The target is a DUF4363 family protein from Bacillaceae: MAKRSLFFVLMILLSGCTTKIGEDVFITQVDELELALDQQDWNQITHYAEELKTVYQDEKWKIQLIGDEGEYEGLLESINKLIAATKEKDIKNVRMELASTKTLIEDIYSL

The starting binder is a nanobody, numbered sequentially along its chain: EVQLVESGGGVVQPGGSLRLSCAASGFTISTYNMYWYRQAAGIERELIASINTDGGTNYVDSVKGRFTISRDNSENTMYLQMNSLRAEDTGLYYCTARLALEFRVSGAQLLYWGQGTLVTVSS

The two are predicted to dock like this:
Amino acid sequence: MAKRSLFFVLMILLSGCTTKIGEDVFITQVDELELALDQQDWNQITHYAEELKTVYQDEKWKIQLIGDEGEYEGLLESINKLIAATKEKDIKNVRMELASTKTLIEDIYSL
Amino acid sequence: EVQLVESGGGVVQPGGSLRLSCAASGFTISTYNMYWYRQAAGIERELIASINTDGGTNYVDSVKGRFTISRDNSENTMYLQMNSLRAEDTGLYYCTARLALEFRVSGAQLLYWGQGTLVTVSS
């Protein structure tokens, strides 16, 4: 009873609620970064981009359960390019990489 | 029970004002960055205002000078004062709470959402 109940709870958390919560954690971080770009405070912009990588590292084990390897490795690559662009203060490239990052997040969680 | 509950929405004429509240229960907002989102019909939700744990704020250009976000940790409530309302401000307004990274601990809930309060600006 208790062992089967624990596995049932874990399966629910991994399959439904965890997936939606995981996507929203990424998307709200993207939204915050987009808002910061309008103010062009590059220290804040760079900080939020680095936080997005931290979110990826914390959520990676969940992403590996639901996505394929190409999707989550592509997301990491896009986040790293985003961070690099913020350090160069290249606002055009930041906006481009952020759009790519958002698309990859949405693709991973679309299933 | 853990939740965020918005209130203060309603119908108002252009140029009018509303004050939205976002009351938290079951957790304390003191370690959370707080946000207002707006969603008009047929449009993706839009982050319009944020306030961090130390009181720093950000606004989208379309609301700067008209909206003021604030927080009262002792009342466990965030607010949005909306002045000079326009028809374009019509939509569902909801709040979120995101655990600030410096306070992240194992087992702490990272993100909470409210259900929304409707604001209608029409003449």

Every structure and every effect on binding described here comes from computation, not experiment.

Q: Binder Y35, in CDR1, rests against target E32 and hydrogen-bonds to it. Is the Y35L design predicted to be a better binder than the starting one?

A: Yes, it is the better binder in the model and becomes the incumbent, the design that further swaps build on. Leucine still touches E32, while binder R104 gains a salt bridge to target E59 and binder L110 meets target V25. The smaller side chain may let the binder settle more closely.

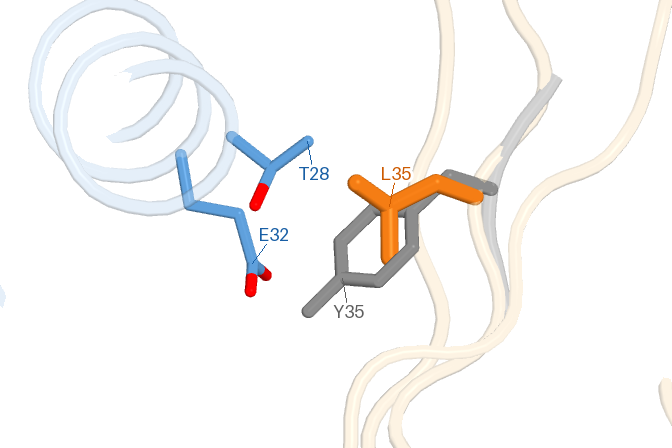
Y35L is shown near target T28 and E32, with the old side chain gray, the new one orange and target residues blue. Dashes in these pictures mark polar contacts in a single prediction; the description keeps to bonds found in a majority of the models.

Q: Binder L101, in CDR3, lies against target E51 and T54. Would the binder be expected to bind better or worse after L101P?

A: Far worse, so leucine stays. No reliable bound arrangement emerges. Proline probably restricts the loop while removing leucine's reach toward the helix.

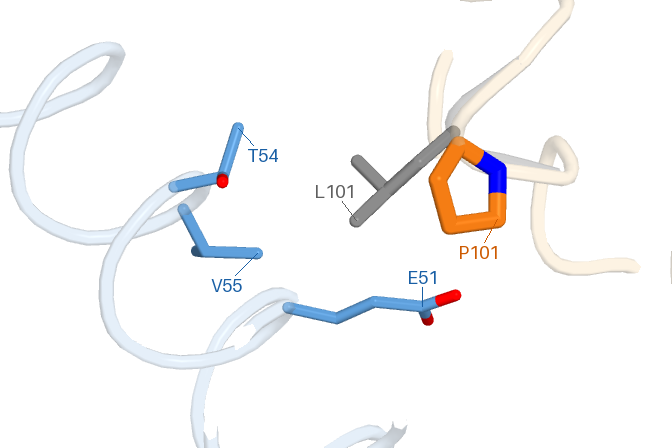
L101P is laid onto the earlier design's pose, beside target E51, T54 and V55.

Q: Binder L111, in CDR3, contacts target D24 and T28. Can L111Y be regarded as beneficial for engaging the target?

A: No, it is predicted to be highly detrimental and is dropped. The binder's placement becomes uncertain, perhaps because the aromatic ring is too bulky here.

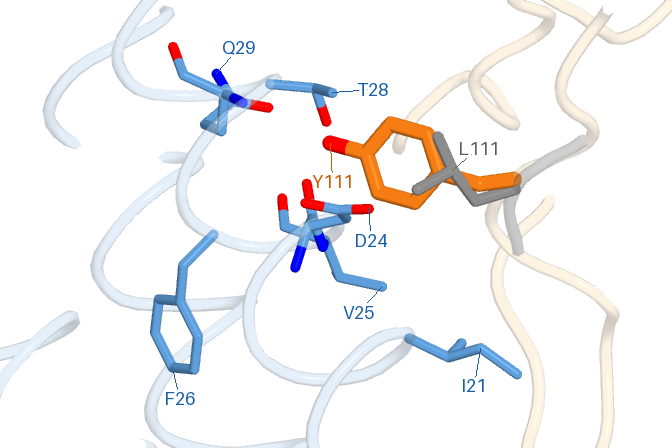
L111Y is overlaid on the earlier pose, near target I21, D24, V25 and T28.

Q: Does L111T, at the same contact with target D24 and T28, make a better binder than the incumbent?

A: No, it makes a much poorer one in the model, and L111 remains. The complex cannot be placed with confidence. Threonine is shorter and more polar, so it may fail to cover the surface leucine reaches.

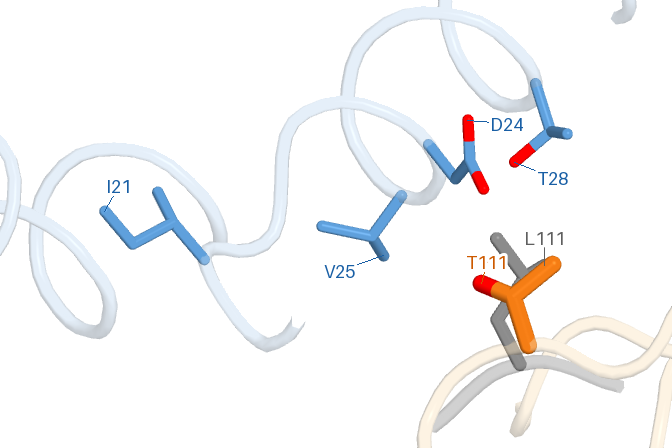
L111T is shown with target I21, D24, V25 and T28.

Q: Binder N52, in CDR2, only grazes target Q44. Would predicted binding be better or worse after N52P?

A: Worse, so the incumbent stands. Proline brushes target Q44 and Y48, and these faint contacts do not explain the loss.

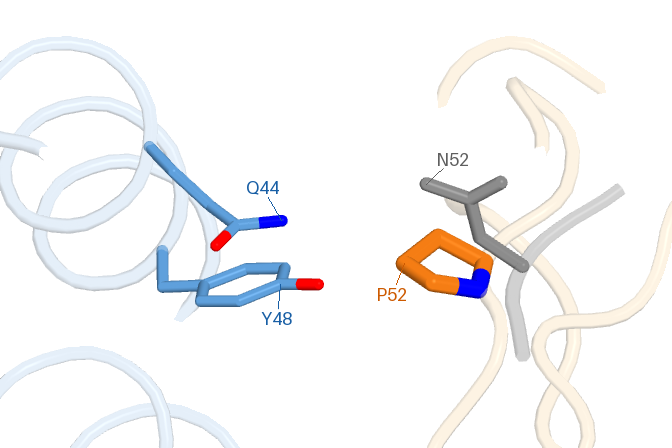
N52P appears beside target Q44 and Y48.

Q: Binder N58, in CDR2, sits against target L35 and Q39 and hydrogen-bonds to the latter. Can N58D be considered helpful for binding?

A: No, it is computed to be very harmful and is discarded. The model finds no dependable way to seat the binder. A negative charge is probably unwelcome beside a leucine on an already acidic target face.

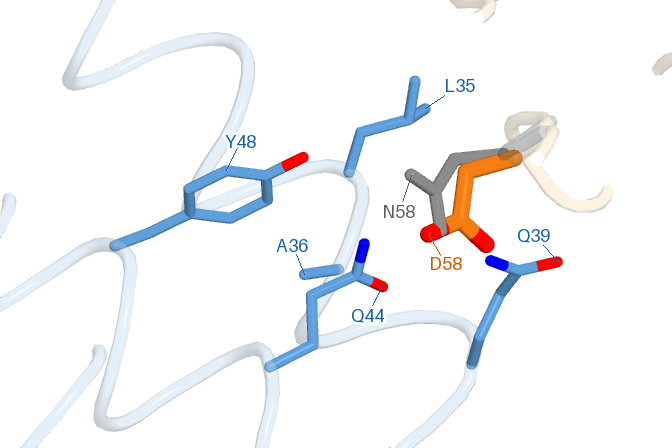
N58D is laid onto the earlier pose, among target L35, A36, Q39, Q44 and Y48.

Q: Binder Y59, in CDR2, makes only glancing contact with target L35 and Q39. Is the Y59L design a better binder than the incumbent?

A: No, they are predicted to be on par, and tyrosine stays. Leucine skims the same two residues, suggesting that the ring contributes little.

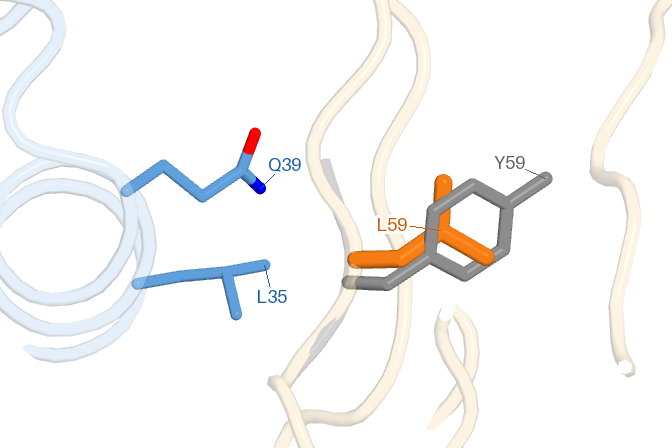
Y59L is shown near target L35 and Q39.

Q: Binder S106, in CDR3, has no consistent contact with the target. Would the binder bind better or worse after S106M?

A: Neither, predicted binding is similar, and the swap is not kept. Methionine finds no steady partner either, which likely explains the indifference.

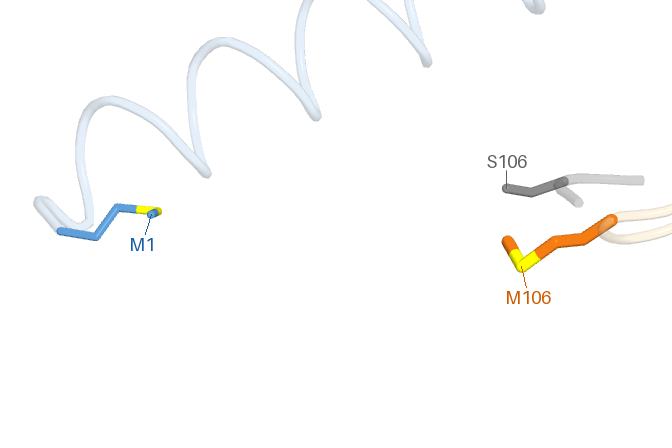
S106M is shown with target M1.

Q: Binder R98, in CDR3, lies against target T28 and Q29, with a hydrogen bond to Q29 and a salt bridge to E32. Does R98V benefit engagement of the target?

A: No, it is strongly detrimental in the model, so arginine stays. No trustworthy complex results. Short, uncharged valine can form neither polar link, which plausibly accounts for the loss.

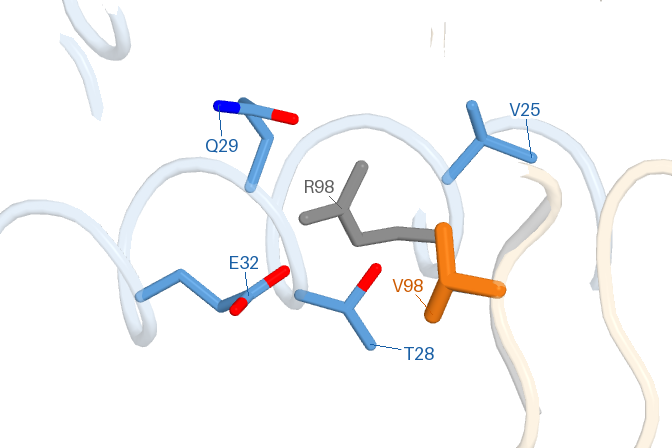
R98V is overlaid on the earlier pose, beside target V25, T28, Q29 and E32.

Q: Binder N33, in CDR1, just brushes target E32. Is the N33V design expected to bind better than the incumbent?

A: No, it is expected to bind far more poorly and is set aside. Its position on the target is unresolved. So light an original contact does not explain this, though asparagine may help shape the loop.

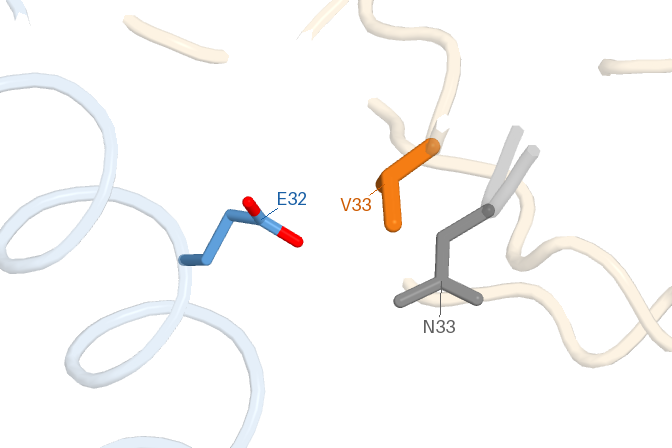
N33V appears next to target E32.

Q: Binder L35, the CDR1 leucine introduced earlier, rests on target E32. Would modelled binding be better or worse after L35I?

A: Much worse, and leucine is retained. The model cannot settle on a bound arrangement. Isoleucine is the same size but branches nearer the backbone, so shape seems to matter here beyond hydrophobicity.

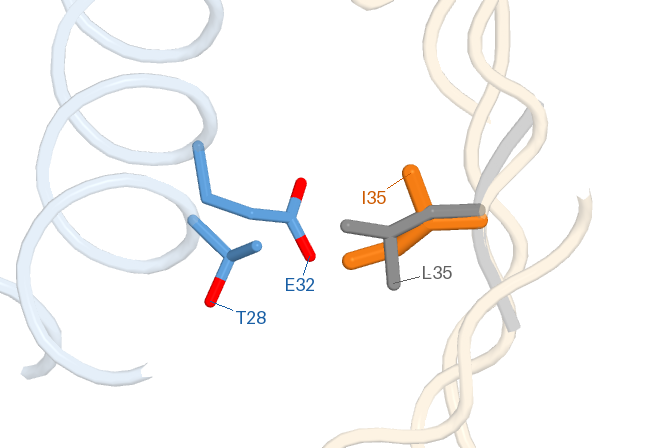
L35I is shown with target T28 and E32.

Q: Binder N58 still touches target L35 and hydrogen-bonds to target Q39. Can N58L be regarded as beneficial?

A: Yes, the predicted benefit is large, and Y35L/N58L becomes the incumbent. Leucine gives up Q39 and nestles among target E32, L35, A36, Q44 and Y48. Binder S50 now touches and hydrogen-bonds to target E32, while binder R98 gains contact with target V25 and loses its hydrogen bond to Q29. A close approach of like charges, binder E102 and target E51, also disappears. This partly nonpolar patch apparently suits leucine better than asparagine or aspartate.

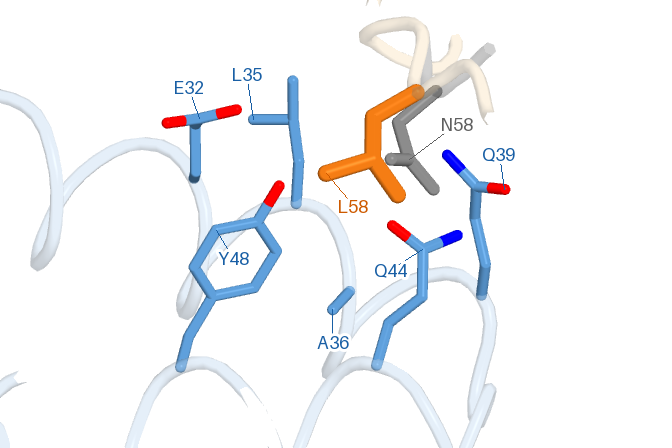
N58L is shown among target E32, L35, A36, Q39, Q44 and Y48.

Q: Binder Y59 now makes a backbone hydrogen bond to target Q39. Is the Y59R design a better binder than the incumbent?

A: No, the two are computed to be about level, so Y59 remains. Arginine keeps the same bond. As with leucine here, side-chain identity seems to matter little.

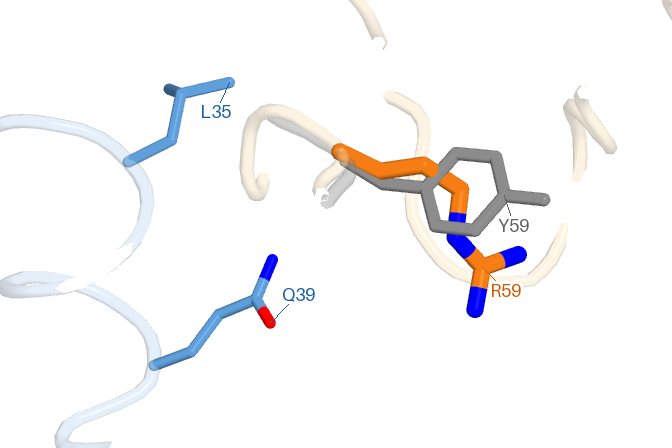
Y59R appears beside target L35 and Q39.

Q: Binder R98 now contacts target V25 and Q29, hydrogen-bonds to T28 and forms a salt bridge with E32. Would binding be better or worse after R98N?

A: Far worse, by prediction, and the incumbent holds. Asparagine keeps only the bond to T28. Binder S50 no longer packs against target E32, although binder K64 gains contact with target Q39. Together with the valine result, this suggests that the position needs arginine's length and charge.

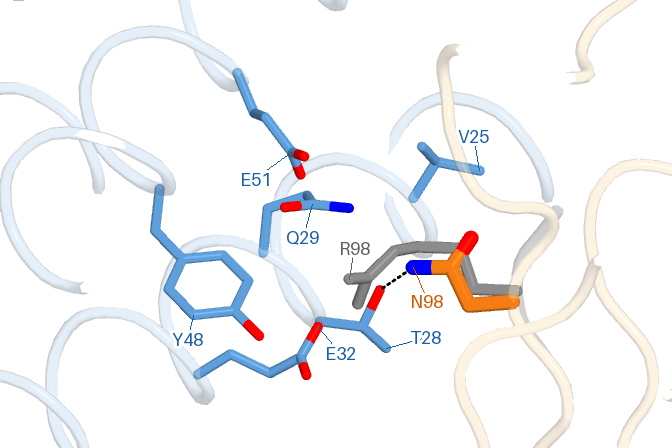
R98N is shown with target residues including V25, T28, Q29 and E32.

Q: Binder S50, in CDR2, touches target E32 and hydrogen-bonds to it. Can S50R be counted as helpful for engaging the target?

A: No, it is predicted to be very detrimental, so serine stays. Arginine still touches E32, forms a salt bridge with it and hydrogen-bonds to target Y48. However, binder L35 and L58 both lose contact with E32, and binder R98 leaves target V25 while regaining its bond to Q29. The long side chain probably crowds its neighbours at a cost the new bonds cannot repay.

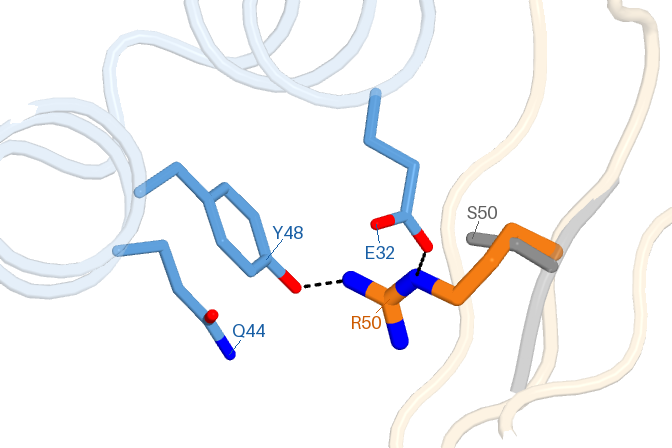
S50R appears near target E32, Q44 and Y48.

Q: Binder L111 now lies against target D24 and V25. Is the L111W design predicted to be a better binder than the incumbent?

A: No, it is a far poorer one in the model and is not kept. Tryptophan contacts target I21, D24 and V25 and hydrogen-bonds to the I21 backbone, but the binder shifts on the target. Given the tyrosine and threonine results, this site seems to suit a medium-sized aliphatic side chain.

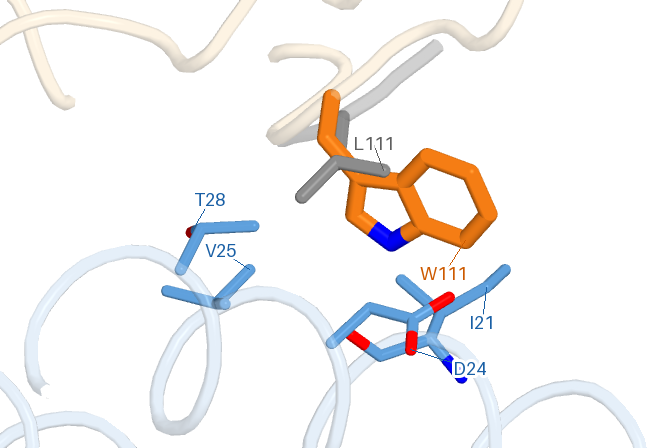
L111W is shown with target I21, D24, V25 and T28.

The best design overall is Y35L/N58L, which has a confidently modelled interface and is predicted to bind far better than the start: EVQLVESGGGVVQPGGSLRLSCAASGFTISTYNMLWYRQAAGIERELIASINTDGGTLYVDSVKGRFTISRDNSENTMYLQMNSLRAEDTGLYYCTARLALEFRVSGAQLLYWGQGTLVTVSS

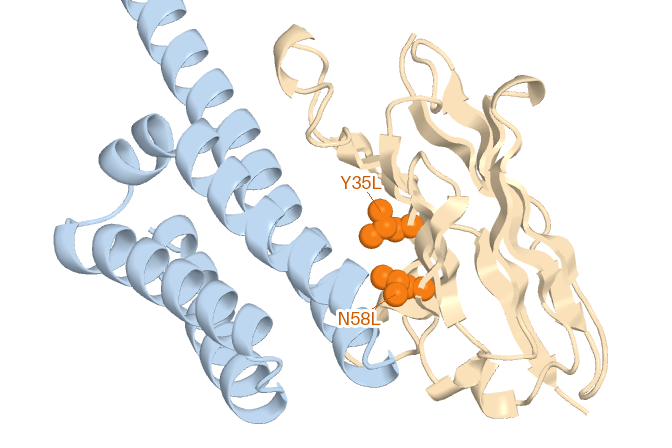
The whole final complex is shown with the target pale blue, the binder pale orange and the side chains that differ from the start as orange spheres.

The predictions favor a binder that surrounds target E32 without crowding it: leucine at binder position 35, a small hydrogen-bonding serine at 50, and a long, positive arginine at 98. They also favor leucine at 58 for the patch around target L35, A36 and Y48, at 101 against target E51 and T54, and at 111 against target D24 and V25.

Other modelled contacts come from positions left untested. Binder Y37 and W113 hydrogen-bond to target D31 and D24 respectively, binder R104 pairs with target D58 and E59, and binder L47 and L110 add packing. Binder positions 59 and 106 tolerate the swaps tried but gain nothing.

On the binder, the predictions disfavor proline at 52 or 101, valine at 33, isoleucine at 35, aspartate at 58, arginine at 50, short neutral residues at 98, and aromatic rings or threonine at 111. Even on this acidic face, an added salt bridge appears to be worth less than side chains that fit.